# Design review of an antibody Fv against an SseB N-terminal domain-containing protein

The target is an SseB protein N-terminal domain-containing protein from Eubacteriales.

Target sequence: MNDHTHTDKTLQGNNKIESAIAALQQEPSQEMLAHVLTVIRRRMNEHGELIIAVDPSSAASGLQIQAIQTDDGRKWWAAFTSFDEELKGSGSVMSTFLTDMKQLFNSAITADNIQGIIINPWNRTIMLDKVLLRIILG

Starting Fv, with the heavy chain (HC) and light chain (LC) each numbered sequentially: VH: QITLKESGPTLVKPTQTLTLTCTFSGFSRSRFYVADSWIRQPPGKALEWLASINSIGIQLYNPSLKSRLTVTKDTSKNQVVLTMTNMDPVDTATYYCARIVGNKIVYWGQGTLVTVSS VL: DIQMTQSPSSLSTSVGDRVTITCRASQDIRNYLAWYQQKPGKAPKLLIYDAKKLQSGVASRFSGSGSGTDFTFTISSLQPEDVATYFCQQLVTMFYTFGQGTKLEIK

Structure prediction before any mutation:
Amino acid sequence: MNDHTHTDKTLQGNNKIESAIAALQQEPSQEMLAHVLTVIRRRMNEHGELIIAVDPSSAASGLQIQAIQTDDGRKWWAAFTSFDEELKGSGSVMSTFLTDMKQLFNSAITADNIQGIIINPWNRTIMLDKVLLRIILG
Amino acid sequence: QITLKESGPTLVKPTQTLTLTCTFSGFSRSRFYVADSWIRQPPGKALEWLASINSIGIQLYNPSLKSRLTVTKDTSKNQVVLTMTNMDPVDTATYYCARIVGNKIVYWGQGTLVTVSS
Amino acid sequence: DIQMTQSPSSLSTSVGDRVTITCRASQDIRNYLAWYQQKPGKAPKLLIYDAKKLQSGVASRFSGSGSGTDFTFTISSLQPEDVATYFCQQLVTMFYTFGQGTKLEIK
């Protein structure tokens, strides 16, 4: 399948985030991390969006963003750069939404009980704790 | 080069808990490491994925077996551990550990045959 | 879950022949399909990934094609060392599944 059949227009530039994360994974360094954060900030300032998933059957008082627990017990919101990345982790029926990056990052900073956001939990993954989110937001 | 080695018991009685350990050596971060998995193959039958734990510690389980499985990672020992409860003779299989890189399973252990029998 | 169905279940043919094995997914898996070779007593060996891409170090007589739900694996000219069982596998999700296998023998 070619990329045009699977890409929403507001997701189109997110391949730059994916490429930056891949480069960091190959050569982990503070410089490569700074590059990833810069690419994410640029996408955010261009009104870029991420995909989030919500389980509508589990919401008691409203829609809850999918949270992932890491093996240390900490919880993170999951976000995806593309529908292909979201599909990799779909084990149940979920509703997906496009959300503005800036709005999502601001919401994550103020949310209790999460440590931050994991982008692409299954491939080309980056964990953005609240410190890194504040850096991105500037 | 990355080497994967499964270790654990080869004979287990019905109802007992199986614990298998996969030890990794020689791995490289430049390979877009995604996850480590446990996969089994009953004699003469298809491979069946059991569980995975990804590079950041997120666990995934085969839904049909989820209540019986636990996968954990000890990064200090370069080990991934599978626990499977309430073993039954139908669970007799060769158990493999494997590593996912990008969109493919590149590295496999040699496998260990686990027989469940009285 | 995504069921992977292979055809045929076994195949006997001659050295030099073209071999074709098919794999059908129960739902659209795009191009996230791999083919493996497994010899008795050995772990699977990756041959093809992303439906069509040859893994490094794998002979060029092996190839793959297809997308969506229908996939084909081909050996252009069967060699004696190609006697094995061949499996397809989807990785469109991390809840991946395997085909039941095709046992290939030489007449």

Every structure and binding outcome here is a computed prediction, not a measurement.

1. As a variant of the starting design, LC F95→L is predicted to be a weaker binder. In CDR-L3, the phenylalanine lies against target G89, S90 and G91, whereas leucine only grazes target K88. This glycine-rich stretch probably suits a flat ring better than a branched side chain.

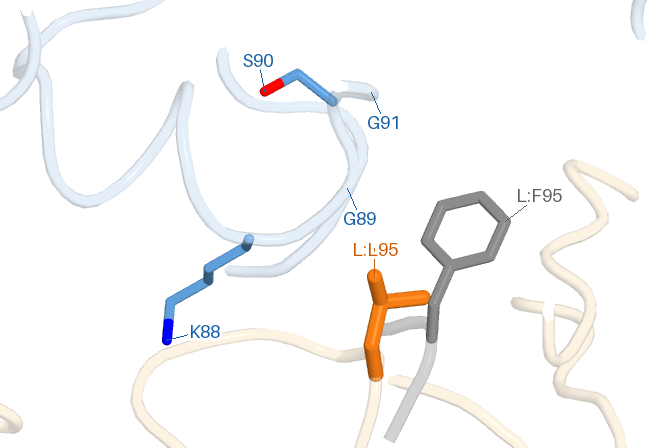
LC F95→L beside target K88 to G91, with the old side chain gray, the new one orange and target residues blue. Only one of the repeated predictions is pictured each time, with dashes for its possible hydrogen bonds; only those that persist from model to model count as bonds in the text.

2. The HC I58→V variant's predicted affinity rises above that of the starting design. Both side chains rest on target I68 and W122 from CDR-H2, and elsewhere LC V92 loses its contact with target L87. The contacts do not explain the gain. This variant becomes the current lead.

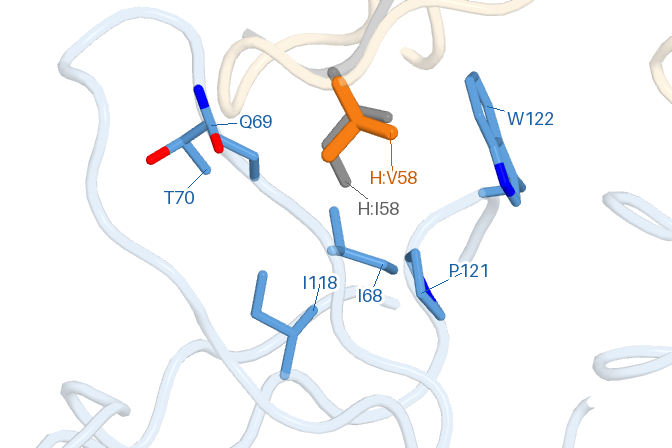
HC I58→V with target I68, T70, I118 and W122.

3. HC L60→R / LC M94→R / LC F95→L, compared with the current lead, produces much looser predicted binding. In the lead, HC L60 in CDR-H2 and LC M94 in CDR-L3 both touch target W122, while LC F95 covers target S90 and G91. The variant cannot be placed reliably, so its contacts are unknown. LC F95→L is already unfavorable alone, but the share of either arginine cannot be separated out.

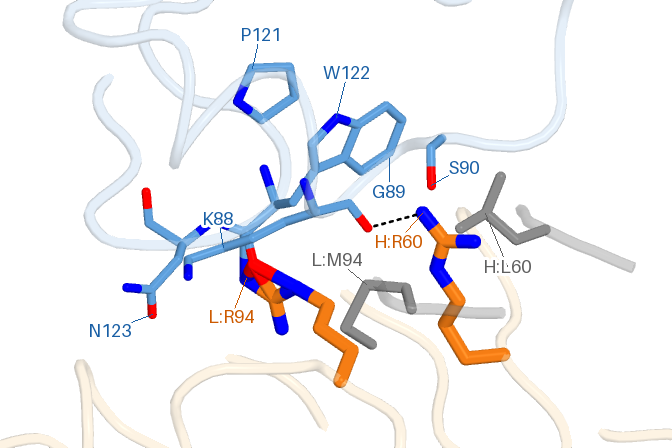
LC M94→R / HC L60→R with target K88, W122 and N123.

4. One would expect the HC G102→D variant to bind more tightly than the current lead. The CDR-H3 glycine hardly reaches target N123, while aspartate forms a salt bridge with target R124. LC V92 also regains target L87, though HC N103 loses its hydrogen bond to target K88. The new charge pair is the likely source of the gain, and the substitution is carried forward.

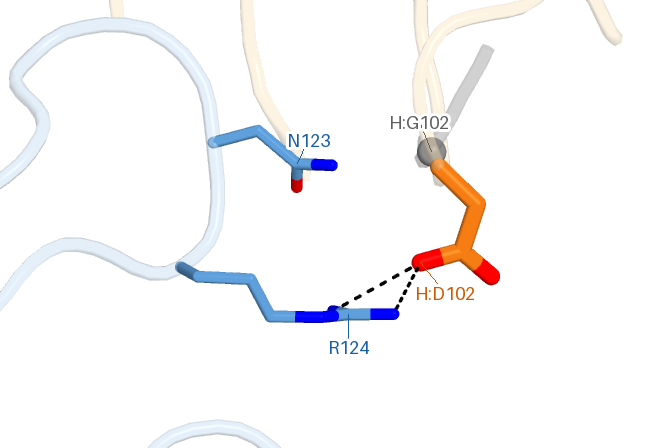
HC G102→D with target N123 and R124.

5. HC N103→Y is modeled as a weaker binder than the current lead. The CDR-H3 asparagine lightly brushes target K88 and N123, and tyrosine brushes only N123. HC D102 gains a hydrogen bond to target N123, but HC I56 leaves target T70 and HC K73 loses a salt bridge with target D71. The ring seems to add bulk without finding a surface to cover.

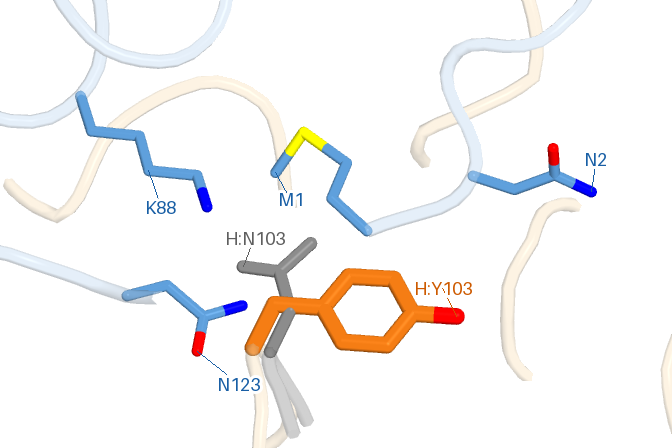
HC N103→Y with target M1, N2, K88 and N123.

6. The HC F32→Y variant's computed affinity stays about level with the current lead. In CDR-H1, either ring sits against target Q25, and tyrosine adds hydrogen bonds to target N123 and the backbone of target R124. These may only repay the cost of taking the hydroxyl out of water. The lead keeps phenylalanine.

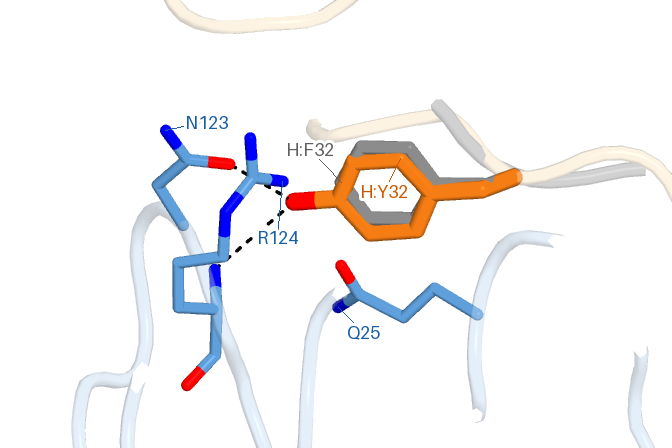
HC F32→Y with target Q25, N123 and R124.

7. HC F32→G / HC N103→D / LC M94→R produces tighter predicted binding than the current lead. HC G32 trades ring packing on target Q25 for a hydrogen bond between their backbones, and HC D103 turns a marginal contact with target K88 into a salt bridge. LC R94 keeps methionine's backbone bond to target K88 and its packing against K88 and W122. It adds hydrogen bonds to target N123 and the W122 backbone, although it brings a positive charge near that of K88.

Around them, HC R31 engages target Q26 and HC Y33 meets target W122, while HC V34 and N54 lose packing on the W122 loop. Better polar pairing and a closer approach of the CDR-H1 backbone plausibly contribute, but no single substitution can take the credit. All three enter the lead.

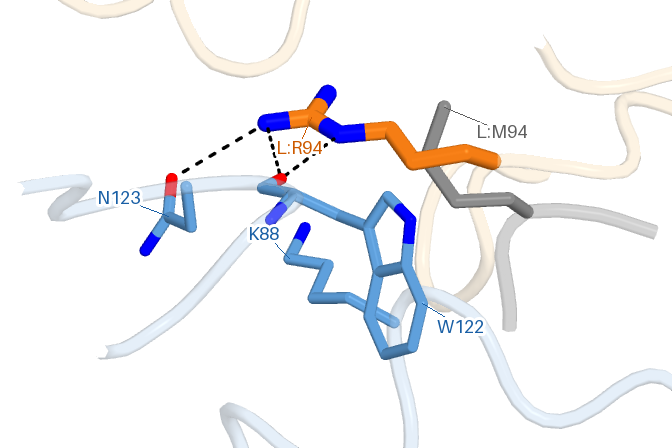
LC M94→R with target K88, W122 and N123.

8. One would expect LC Y32→D to bind about as tightly as the current lead. This CDR-L1 tyrosine now only skims target K88, and aspartate makes no lasting contact. There is apparently little to lose, and an acid in the neighborhood of a lysine does not guarantee a salt bridge. The substitution is not kept.

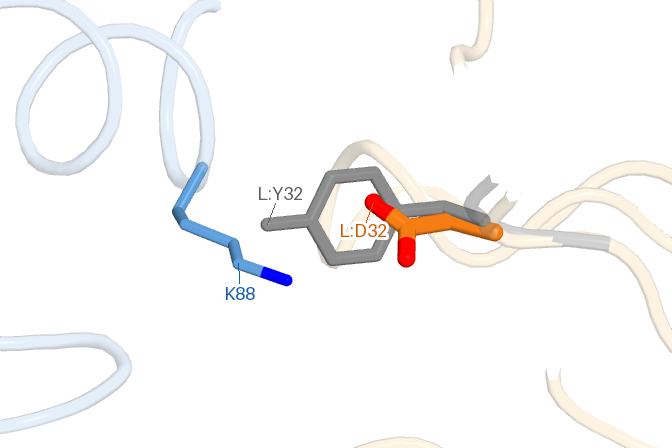
LC Y32→D with target K88.

9. As a variant of the current lead, HC Y33→L is predicted to be a far weaker binder. Leucine still touches target W122 and N123, but its CDR-H1 neighbors HC R31 and G32 lose their backbone hydrogen bonds to target Q26 and Q25. HC I53 also parts from target D71, and new contacts at HC V58 and D103 do not compensate. Tyrosine may help hold its loop in position as well as touching the target.

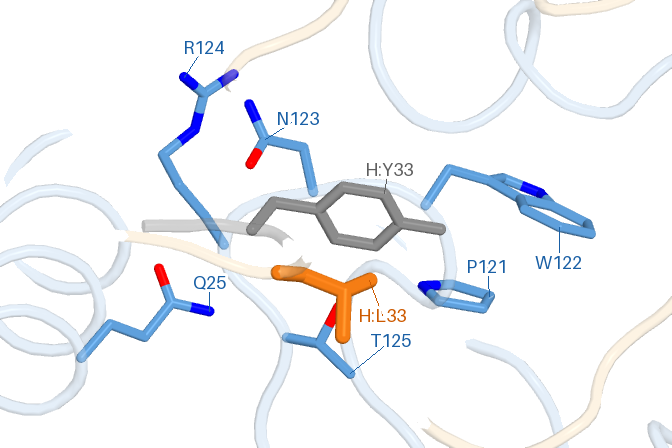
HC Y33→L with target Q25 and P121 to T125.

10. The HC Q59→L variant's predicted affinity remains close to that of the current lead. Both residues lie against target D71 from CDR-H2, which suggests that this contact does not depend on the glutamine's amide. The lead is unchanged.

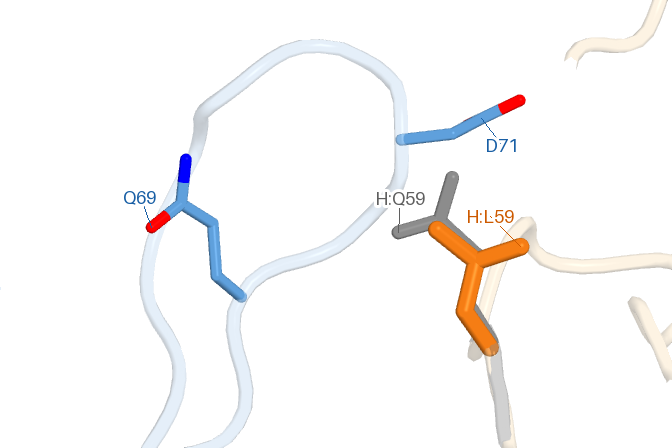
HC Q59→L with target Q69 and D71.

11. LC V92→L, compared with the current lead, produces roughly equivalent modeled binding. Valine in CDR-L3 scarcely reaches target L87 and K88, while the longer leucine settles against L87. However, the backbone hydrogen bonds from HC R31 to target Q26 and from LC L91 to target K88 disappear. The gain and losses may cancel, and valine stays.

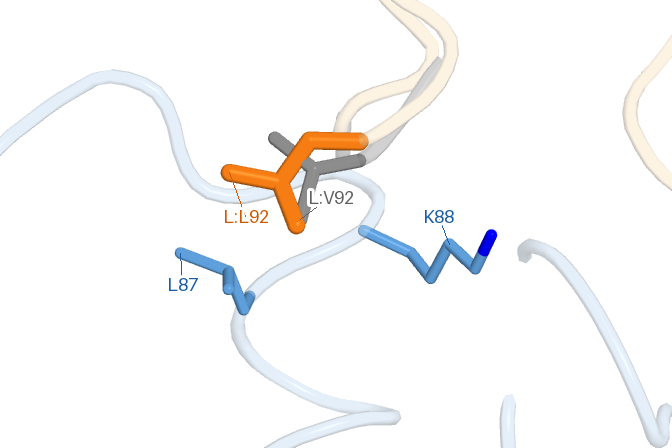
LC V92→L with target L87 and K88.

12. One would expect HC R31→H / HC Y33→L / HC G57→H to bind far more weakly than the current lead. HC H31 gives up arginine's contacts with target Q26 and its salt bridge with target E27. HC L33 retains target W122 but not N123. In CDR-H2, HC H57 keeps the backbone bond to target D71 and adds packing and another hydrogen bond there. Other losses include the HC G32 bond to target Q25 and the HC D102 bridge to target R124. Given step 9, HC Y33→L could account for much of the drop, which leaves the effect of the histidines unresolved.

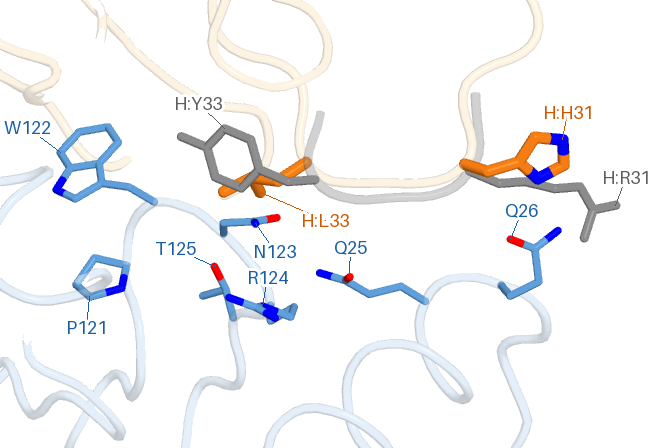
HC Y33→L / HC R31→H with target Q25, Q26, W122 and N123.

13. HC R31→P / HC I56→L / HC Q59→V is predicted to be a weaker binder than the current lead. Proline still touches target Q26, but the backbone bond to it and the bridge to target E27 are gone, consistent with a residue that has neither an amide hydrogen nor a charge. HC L56 preserves the CDR-H2 packing against target I118, T125 and M127. HC V59, I53 and G57 all lose contact with target D71. Either set of losses could explain the decline.

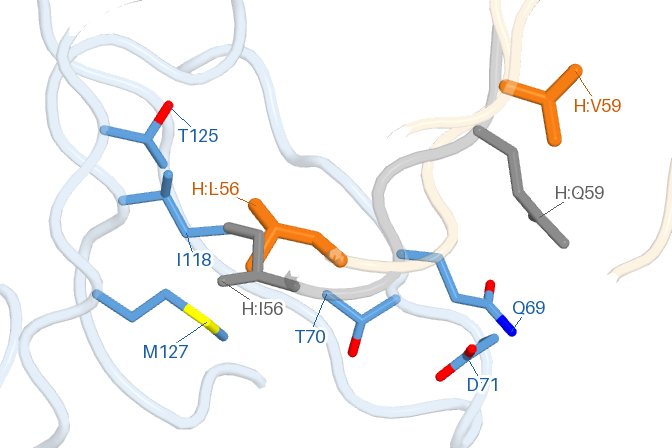
HC I56→L / HC Q59→V with target D71, I118, T125 and M127.

14. The computed affinity of HC G32→S / HC I56→L / HC V58→I sinks far below that of the current lead. Serine loses the backbone bond to target Q25 and only grazes target Q26 and R124. Beside it, HC R31 loses its bond to target Q26, and HC Y33 leaves target W122 and N123. HC L56 now retains only target M127, while HC I58 keeps target I68 and adds W122. A disturbed CDR-H1 is a plausible cause, though the CDR-H2 substitutions may contribute.

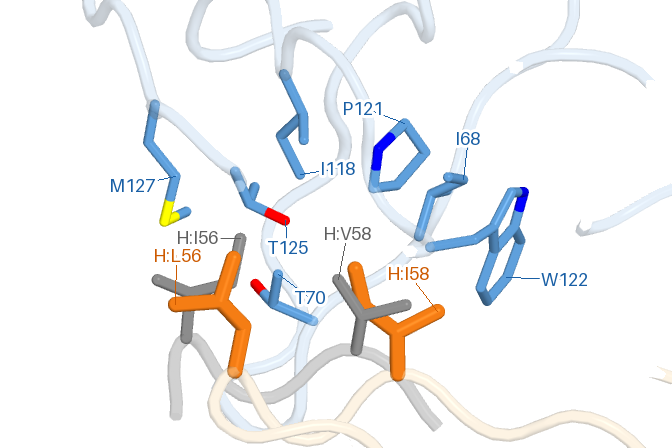
HC I56→L / HC V58→I with target I68, I118, W122 and M127.

15. HC G32→S / HC D102→E / LC R94→M produces much looser predicted binding than the current lead. Serine touches target Q25 without the backbone bond, and HC Y33 again leaves target W122 and N123. Glutamate keeps aspartate's charge but loses the bridge to target R124. Methionine holds on to target K88 and W122 but lacks arginine's hydrogen bonds to W122 and N123. Each position loses a polar interaction, so none can be singled out.

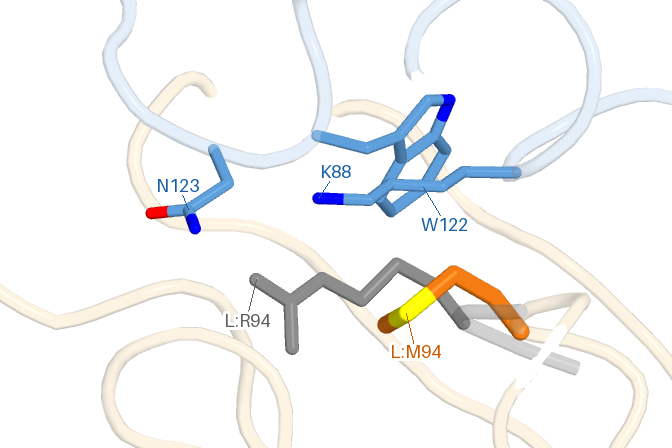
LC R94→M with target K88, W122 and N123.

16. One would expect HC G32→W to bind much more weakly than the current lead. Tryptophan lies against target Q25 and hydrogen bonds to it, but the backbone pairing is lost and the Fv shifts on the target. HC R31 leaves target Q26 and HC Y33 leaves target W122, despite gains elsewhere. Together with the serine variants, this suggests that the lead's loop arrangement depends on glycine's small size or backbone freedom.

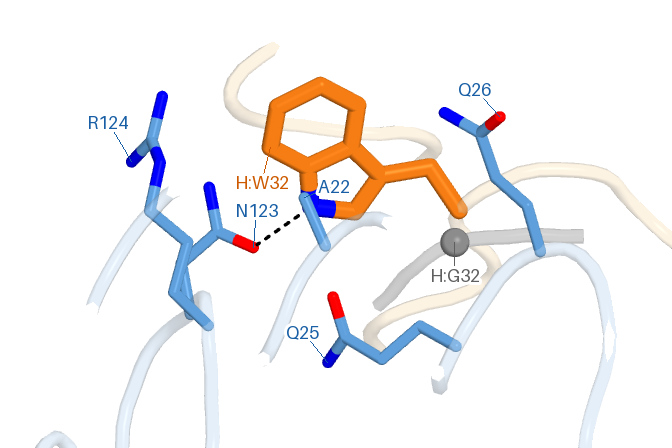
HC G32→W with target A22, Q25, Q26, N123 and R124.

17. As a variant of the current lead, HC Y33→N / HC I53→R / HC D102→E is modeled as a weaker binder. Asparagine gives up target W122, keeps N123, and hydrogen bonds to target Q25, T125 and the R124 backbone. In CDR-H2, arginine replaces packing on target D71 with a salt bridge. Glutamate this time keeps the bridge to target R124 and also bonds to N123. Elsewhere, the backbone bonds from HC G32 to target Q25 and from LC L91 to target K88 are lost, as is HC Q59's contact with target D71. The added polar contacts apparently do not repay the lost ring packing and backbone bonds.

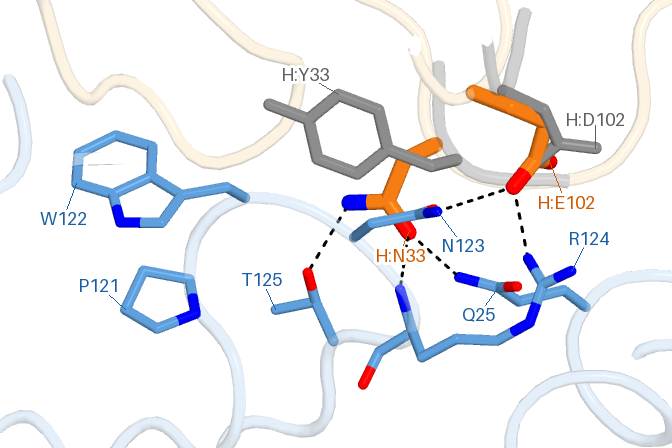
HC Y33→N / HC D102→E with target Q25 and P121 to T125.

The best design is the lead from step 7, which carries HC F32→G / HC I58→V / HC G102→D / HC N103→D / LC M94→R. It is predicted to bind far more tightly than the starting design, and its interface is modeled with confidence.

Final sequence: VH: QITLKESGPTLVKPTQTLTLTCTFSGFSRSRGYVADSWIRQPPGKALEWLASINSIGVQLYNPSLKSRLTVTKDTSKNQVVLTMTNMDPVDTATYYCARIVDDKIVYWGQGTLVTVSS VL: DIQMTQSPSSLSTSVGDRVTITCRASQDIRNYLAWYQQKPGKAPKLLIYDAKKLQSGVASRFSGSGSGTDFTFTISSLQPEDVATYFCQQLVTRFYTFGQGTKLEIK

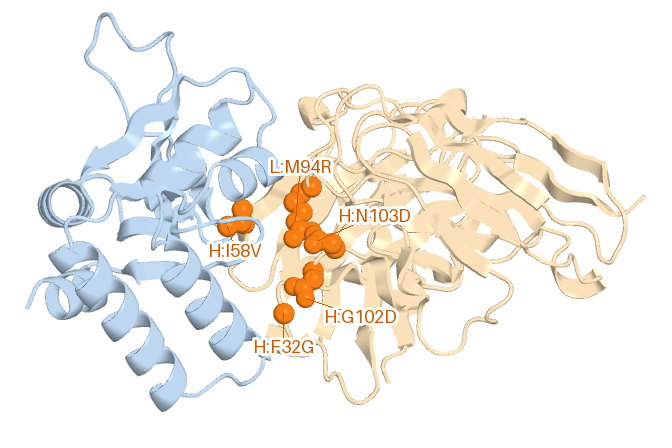
The final complex, with the target pale blue, the binder pale orange and the side chains that differ from the start as orange spheres.

The predictions favor a binder that pairs with the target's charges. Aspartates at HC 102 and 103 meet target R124 and K88, and arginines at HC 31 and LC 30 meet target E27 and D84. Of these, only HC D102 has its benefit shown by a single substitution. Backbone hydrogen bonds also run through the favored interface, from HC G32 to target Q25, HC G57 to target D71 and LC R94 to target K88.

For packing, the models favor HC Y33, HC L60 and the long side chain of LC R94 around target W122, with an aromatic ring at LC 95 over target G89 to G91. HC I56 supplies an aliphatic side chain for target I118 and M127, and valine is preferred to isoleucine at HC 58 beside target I68. HC 59, LC 32 and LC 92 each tolerate the single substitution tried there, without gain.

The predictions argue against leucine at HC 33 or LC 95, tyrosine at HC 103, and adding a side chain at HC 32 once its backbone pairs with the target. Extra side-chain contacts bring no predicted gain in any variant that gives up the CDR-H1 backbone hydrogen bonds.